User: The target is an anti-sigma-factor antagonist from unclassified Candidatus Kentron, possibly just one domain of it: MTEPASMAELQAMGKGKFSLSGELTFTSVASLWRKGEYPFPNTNRVALDLSEVIHSDSAGLALMVEWLRQSKTRDAIIEIHNIPKQMLSLARTAGIDFLLEMPEPKSQE

The starting binder is a nanobody: DVQLVESGGGLVQPGGSLRLSCAASESGFLDGALAWYRQGPGEQRELVAVIIAERLADYADSVKGRFTISRDNAKNMVYLLMSNLRPEDTAVYYCNRFLDGPWGQGTQVTVSS

Predicted starting complex, target first:
């Protein structure tokens, strides 16, 4: 019996923590998008865990880029954790891997 | 408040080509991840192509090798070059930011002999 790995799901874990699971593909990301544009309405700091993402194509990267854009307009911060290697590789190809990684603490700026 | 105008659709024979265009009324709207969608008769709108940071383009399996998404930031335009068109590509095509935003009227593509 096939599991729902061909679908994607965002689950609230409490205390501003969210887990994204499944496959992030053209089909599955569109399904997430139709349920709601920005799913983090009750916090200004979000920890988003991707450890349960088993596959991602460019649609998954586009989802992350868009959620980060939307968080900025809401004065919110999304910290993305456990980014899949495939997603990091795509981000590097696009020249935007810096958007997905948590920066080192800065002593100047 | 942002207006999206899709154009370039029409009636074509199977195997034909079209280039769709998309203009946004505000120059910054088309930054980031951009997409083309389509909706066939009686179907849900589906994601067809995405372009991220002008460097990374990708496509739904049904159109890979036949469609090319591109953008021109100076003109605030996004394009979809469609080739080797099939009757199954018949749909209203829309452009937008990857997730959501205002939807334009779309542009009808009809592939029929």
């Amino acid at each position: 019996m096939t599991e729902p790995a061909s679908m994607a799901e965002l689950q609230a874990m409490g205390k501003g923590k969210f887990s994204l699971s499944g496959e992030l593909t053209f089909t599955s990301v569109a399904s997430l998008w139709r349920k709601g544009e920005y799913p983090f309405p009750n916090t200004n700091r979000v920890a988003l865990d991707l450890s349960e993402v088993i596959h991602s194509d460019s649609a998954g990267l586009a989802l992350m880029v868009e959620w980060l854009r939307q968080s900025k307009t809401r004065d919110a911060i999304i910290e993305i954790h456990n980014i899949p290697k495939q997603m990091l590789s795509l981000a590097r190809t696009a020249g935007i891997d810096f958007l997905l990684e948590m920066p080192e603490p800065k002593s100047q700026e | 408040d942002v207006q999206l105008v899709e154009s370039g659709g029409g009636l074509v024979q199977p195997g034909g080509s079209l280039r769709l265009s998309c203009a946004a009324s505000e120059s910054g709207f088309l930054d980031g991840a951009l997409a083309w969608y389509r909706q066939g008769p009686g179907e849900q709108r589906e994601l067809v192509a995405v372009i991220i940071a002008e460097r990374l383009a990708d496509y739904a399996d049904s159109v890979k090798g036949r469609f090319t998404i591109s953008r021109d930031n100076a003109k605030n335009m996004v394009y979809l070059l469609m080739s080797n068109l099939r009757p199954e590509d018949t749909a209203v095509y829309y452009c937008n930011r990857f997730l959501d935003g205002p939807w334009g009227q779309g542009t009808q593509v009809t592939v029929s002999s």

How does it sit?

Model: Every structure and binding outcome here is a prediction, and nothing has been measured. Residues are numbered sequentially, without an antibody scheme.

The nanobody covers a mostly helical surface. From CDR2, I52 rests on target S58, L61 and A62, while L56 reaches target L90 and A94. From CDR3, F98 meets target V29, A59, A62 and L63, and L99 lies against target W33 and E66. Binder L47, V50 and D58 surround the target's loop residue F26. Two like-charged pairs sit close: binder R97 with target R69, and binder D100 with target E37.

Each variant is compared with the template, the best design so far.

User: What do L56Y and D100H do?

Model: The pair is disfavored by the calculation. Y56 keeps target A94 but trades L90 for S58. H100 replaces the like-charge pairing with a hydrogen bond to target E37, which looks helpful, so the contacts leave the loss unexplained.

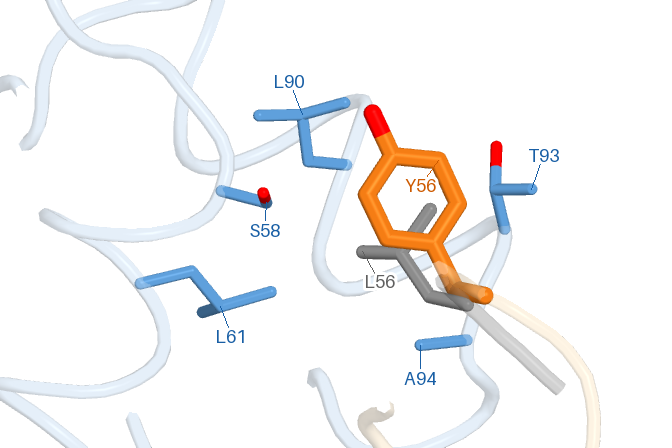
L56Y near target S58, L90 and A94, with the old side chain gray, the new one orange and target residues blue. Throughout, dashed lines are the polar contacts of just the one model drawn; the description keeps to bonds found in a majority of the models.

User: And I52W with L56M?

Model: They are predicted to diminish binding sharply, and no reliable pose emerges. Tryptophan may be too bulky for the spot I52 fills against target L61 and A62, though M56 could also contribute.

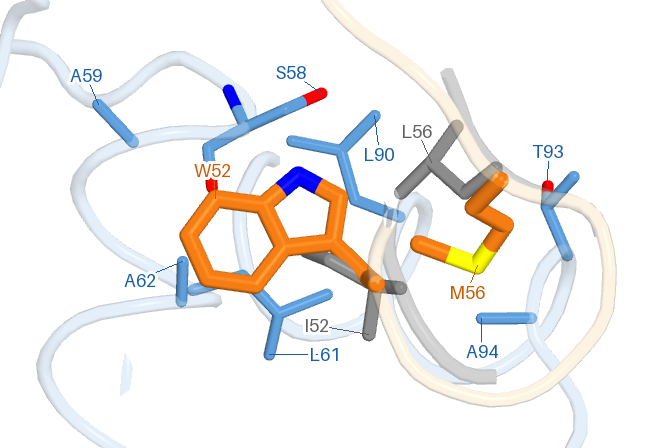
I52W and L56M overlaid on the template's pose, near target L61, A62 and L90.

User: What about R55I and Y59F?

Model: These are predicted to destabilize the complex. I55 adds target T93 to the existing A94 contact, and F59 only grazes target F26, as the tyrosine does. Neither observation accounts for the decline.

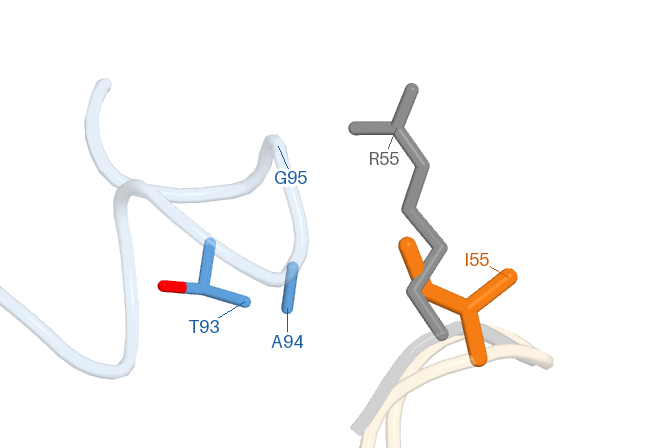
R55I beside target T93, A94 and G95.

User: Suppose I52A, R55K, L56G and F98L come together?

Model: The calculation strongly disfavors them and cannot place the nanobody with confidence. Three hydrophobic side chains shrink at once, probably removing too much packing around target A62 and A94.

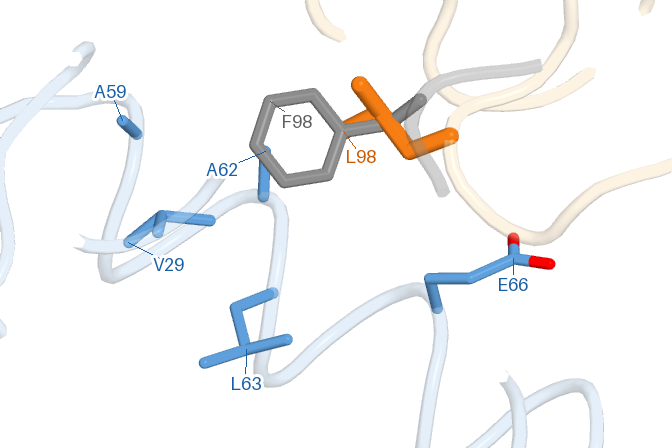
F98L overlaid on the template's pose, near target V29, A62 and L63.

User: How about A53L, L56F, F98W and L99F?

Model: A large drop in binding is predicted, with no dependable pose. All four side chains grow, so crowding is plausible, for instance where F98 already meets target A62 and L63.

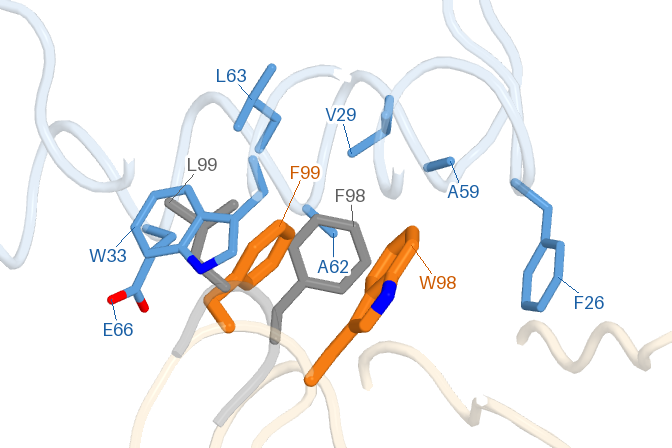
L99F and F98W near target W33, A62 and L63.

User: What happens with A33M and L99Y?

Model: The complex is predicted to be greatly destabilized, and its arrangement is uncertain. Binder A33 in CDR1 sits against target A62, perhaps leaving no room for methionine. The effect of Y99, near target W33, cannot be separated out.

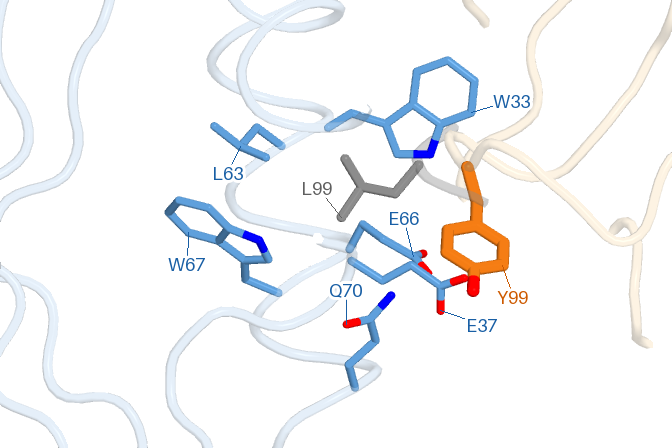
L99Y overlaid on the template's pose, near target W33, L63 and E66.

User: And R97N with L99D?

Model: Predicted binding diminishes steeply, without a credible pose. N97 removes a positive charge near target R69, but D99 puts an acid where leucine meets target W33 and the acidic E66, a likely mismatch.

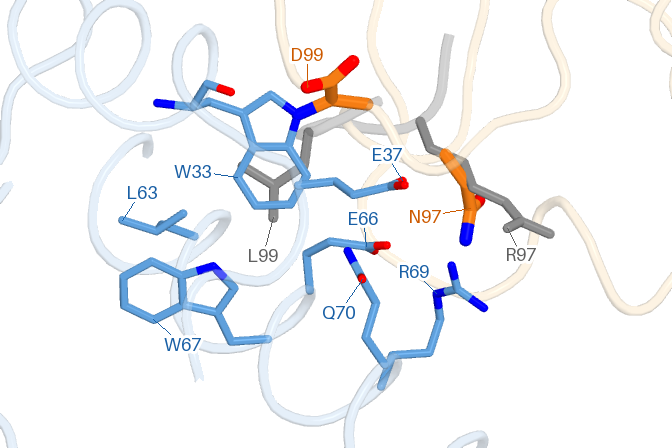
L99D and R97N near target W33, E66 and R69.

User: What of R55D and Y59W?

Model: This variant is heavily disfavored by the calculation, and its placement is unresolved. The original side chains touch only target A94 and, faintly, F26, which offers little explanation.

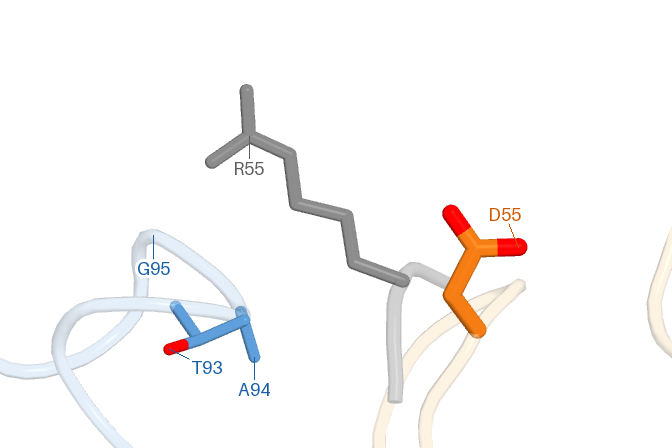
R55D near target T93, A94 and G95.

User: How do D100H and G101N fare?

Model: They are predicted to stabilize the complex, and this variant becomes the template. H100 hydrogen-bonds to target E66 and R69. N101, replacing a glycine with no steady contact, hydrogen-bonds to target E37, including through the backbone. Neutral polar groups probably suit this charged patch better than an acid does. Elsewhere, binder A60 gains target F26, while binder R55 loosens from target A94 and binder F98 loses target A59.

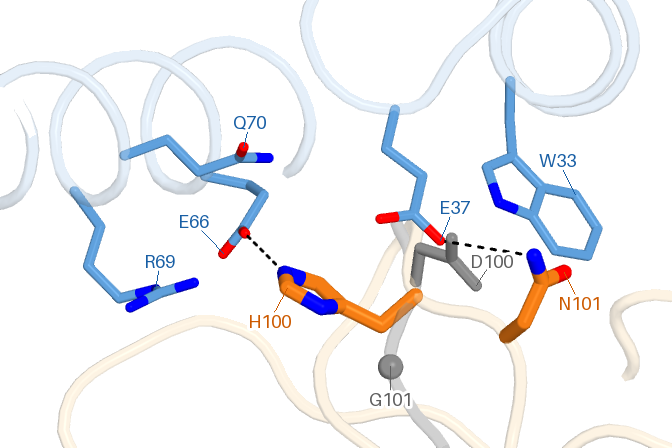
D100H and G101N near target E37, E66 and R69.

User: What about D58F and F98H?

Model: Together they are predicted to destabilize the complex severely, leaving no trustworthy pose. F58 replaces a small polar residue beside target F26, and H98 brings polarity to target V29, A62 and L63. Either could be costly.

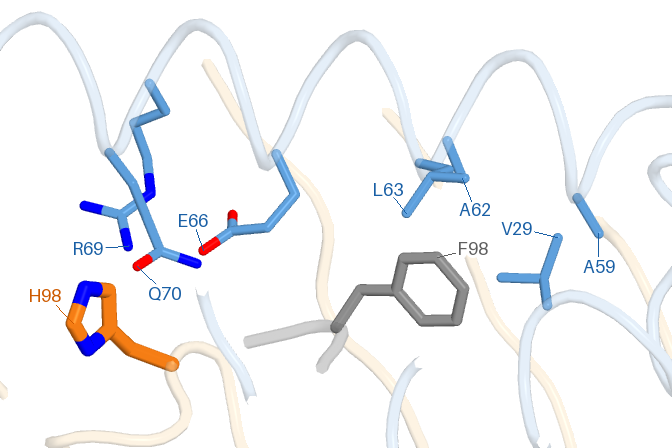
F98H overlaid on the template's pose, near target V29, A62 and L63.

User: And A53R, R55S, L56Y and F98L?

Model: The calculation favors this set, and all four carry forward into the template. R53 reaches target I96, while S55 has no steady contact. Y56 gives up target L90 but lies against S58, T93 and A94 and hydrogen-bonds to S58. L98 retains target A62 and L63, losing V29.

Binder V50 also gains target S58 and A62, and binder D58 hydrogen-bonds to target S58, although binder H100 loses its bond to target R69. The closer fit around S58 may explain the gain: Y56 lacks that hydrogen bond in the earlier variant containing it.

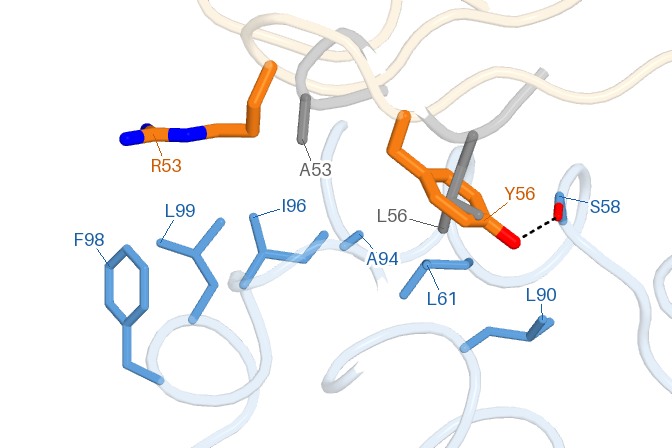
L56Y and A53R near target S58, A94 and I96.

User: What do G32R and Y56R do?

Model: They are predicted to diminish binding greatly, with no convincing pose. R56 removes the ring lying on target T93 and A94, and R32 may bring bulk and positive charge too near target R69.

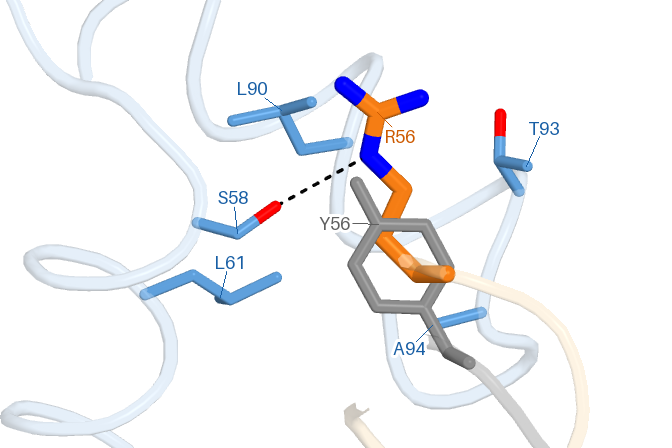
Y56R near target S58, T93 and A94.

User: And R53L with Y56V?

Model: The calculation disfavors them by a wide margin and settles on no clear pose. Valine cannot supply the tyrosine's hydrogen bond to target S58, and leucine may fit differently from arginine against target I96.

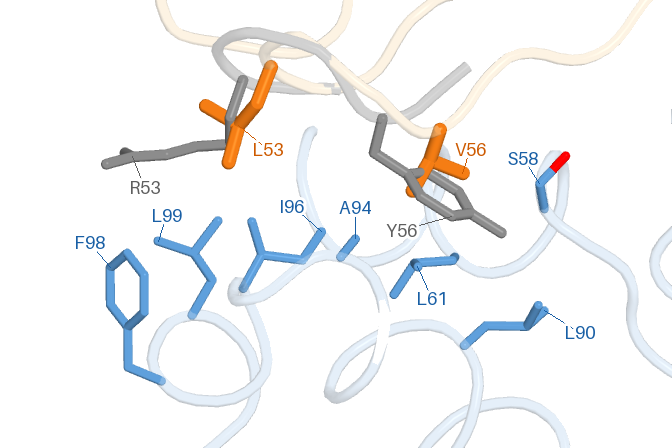
Y56V and R53L near target S58, A94 and I96.

User: How about R53S, Y56V, Y59Q and L98V?

Model: This combination is predicted to destabilize the complex. V56 keeps target T93 and A94 but loses S58, and V98 keeps target A62 but loses L63. S53 shifts from target I96 to A94, and Q59 still only brushes target F26. A new hydrogen bond from binder S55 to the backbone of target T93 apparently fails to offset the shorter side chains.

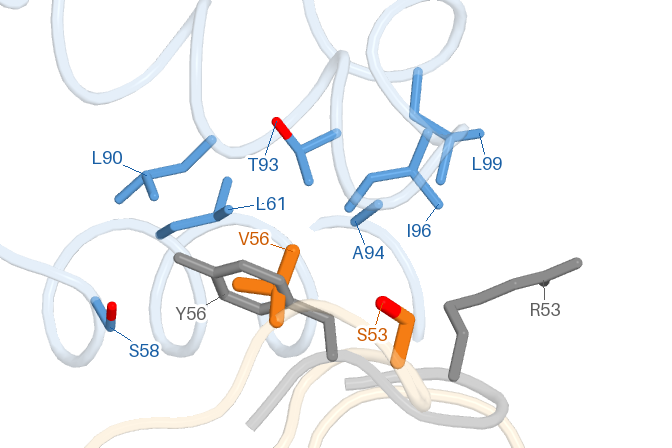
Y56V and R53S near target S58, T93, A94 and I96.

User: What about I52H and N101E?

Model: A major loss of binding is predicted, and the pose is undetermined. H52 puts a polar ring against hydrophobic target L61, A62 and V65, while E101 risks repelling target E37.

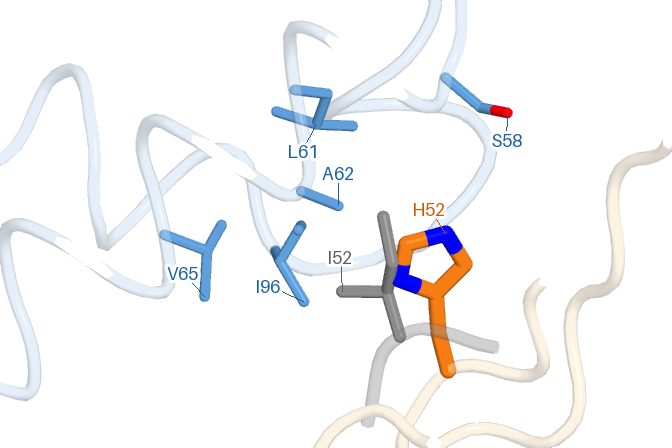
I52H near target L61, A62 and V65.

User: And Y56L with H100D?

Model: Restoring these starting residues is strongly disfavored by the calculation, with no reliable placement. Leucine cannot make the bond to target S58. H100 hardly touches target E37 in this template, but an acid there could still be repelled.

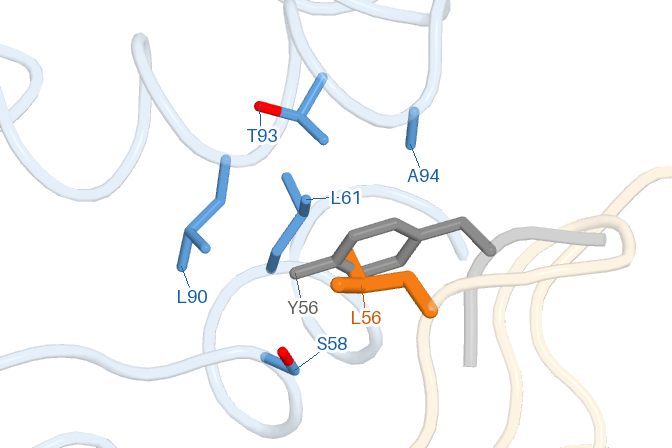
Y56L near target S58, L90 and A94.

User: What happens with R53S and L99Y?

Model: They are predicted to boost binding and become part of the template. S53 exchanges contact with target I96 for a hydrogen bond to the backbone of A94. Y99 keeps target W33 and swaps L63 for A30, while binder Y37 loses its contact with W33. An aromatic ring plausibly suits that tryptophan. Both substitutions also appear in disfavored variants, so their partners seem to matter.

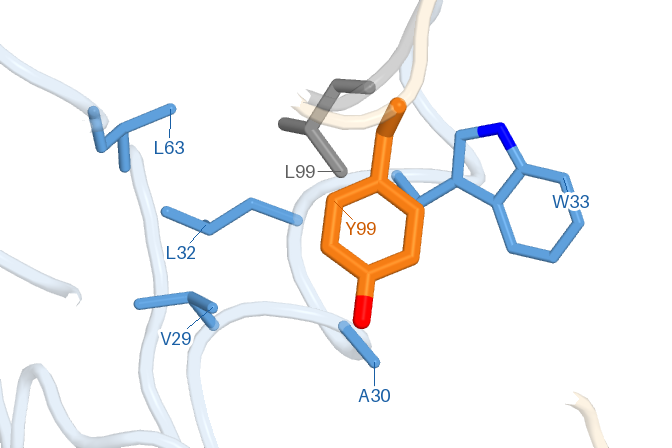
L99Y near target A30, W33 and L63.

User: And I52H with Y99F?

Model: The pair is predicted to destabilize the complex substantially, and no firm pose results. F99 keeps a ring for target W33 but drops the hydroxyl. H52 replaces the isoleucine against target L61, A62 and I96; its presence in both this and an earlier steep loss makes it the likelier cause, though it is never tested alone.

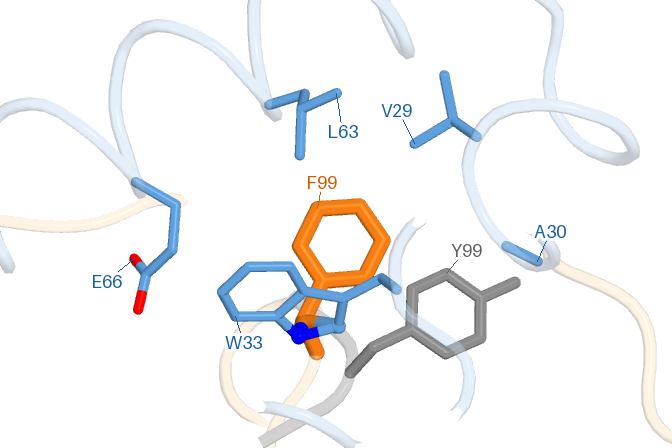
Y99F near target A30, W33 and L63.

User: Which design comes out best overall?

Model: The template carrying A53S, R55S, L56Y, F98L, L99Y, D100H and G101N: DVQLVESGGGLVQPGGSLRLSCAASESGFLDGALAWYRQGPGEQRELVAVIISESYADYADSVKGRFTISRDNAKNMVYLLMSNLRPEDTAVYYCNRLYHNPWGQGTQVTVSS

It is strongly favored over the start by the calculation, though its predicted interface is only moderately confident.

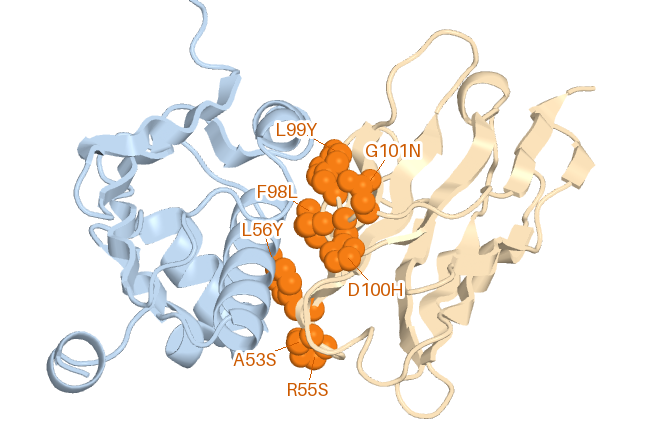
The whole final complex, with the target pale blue, the binder pale orange and side chains that differ from the start as orange spheres.

User: What does this target want from a binder?

Model: The predictions favor a compact hydrophobic center around target L61, A62 and L63, supplied by binder A33, V50, I52 and L98. Binder L47, V50 and A60 cover target F26, and aromatic Y99 and W103 meet target W33.

Around that center they favor well-placed polar groups: binder Y56 and D58 hydrogen-bonding to target S58, a small S53 bonding to the backbone of target A94, and neutral H100 and N101 near target E37.

They disfavor variants with acids at binder positions 99 to 101, replacements for I52, extra bulk at 32 or 33, or loss of Y56 once its hydrogen bond forms. Because the substitutions always come in groups, these preferences are inferences about combinations rather than isolated effects.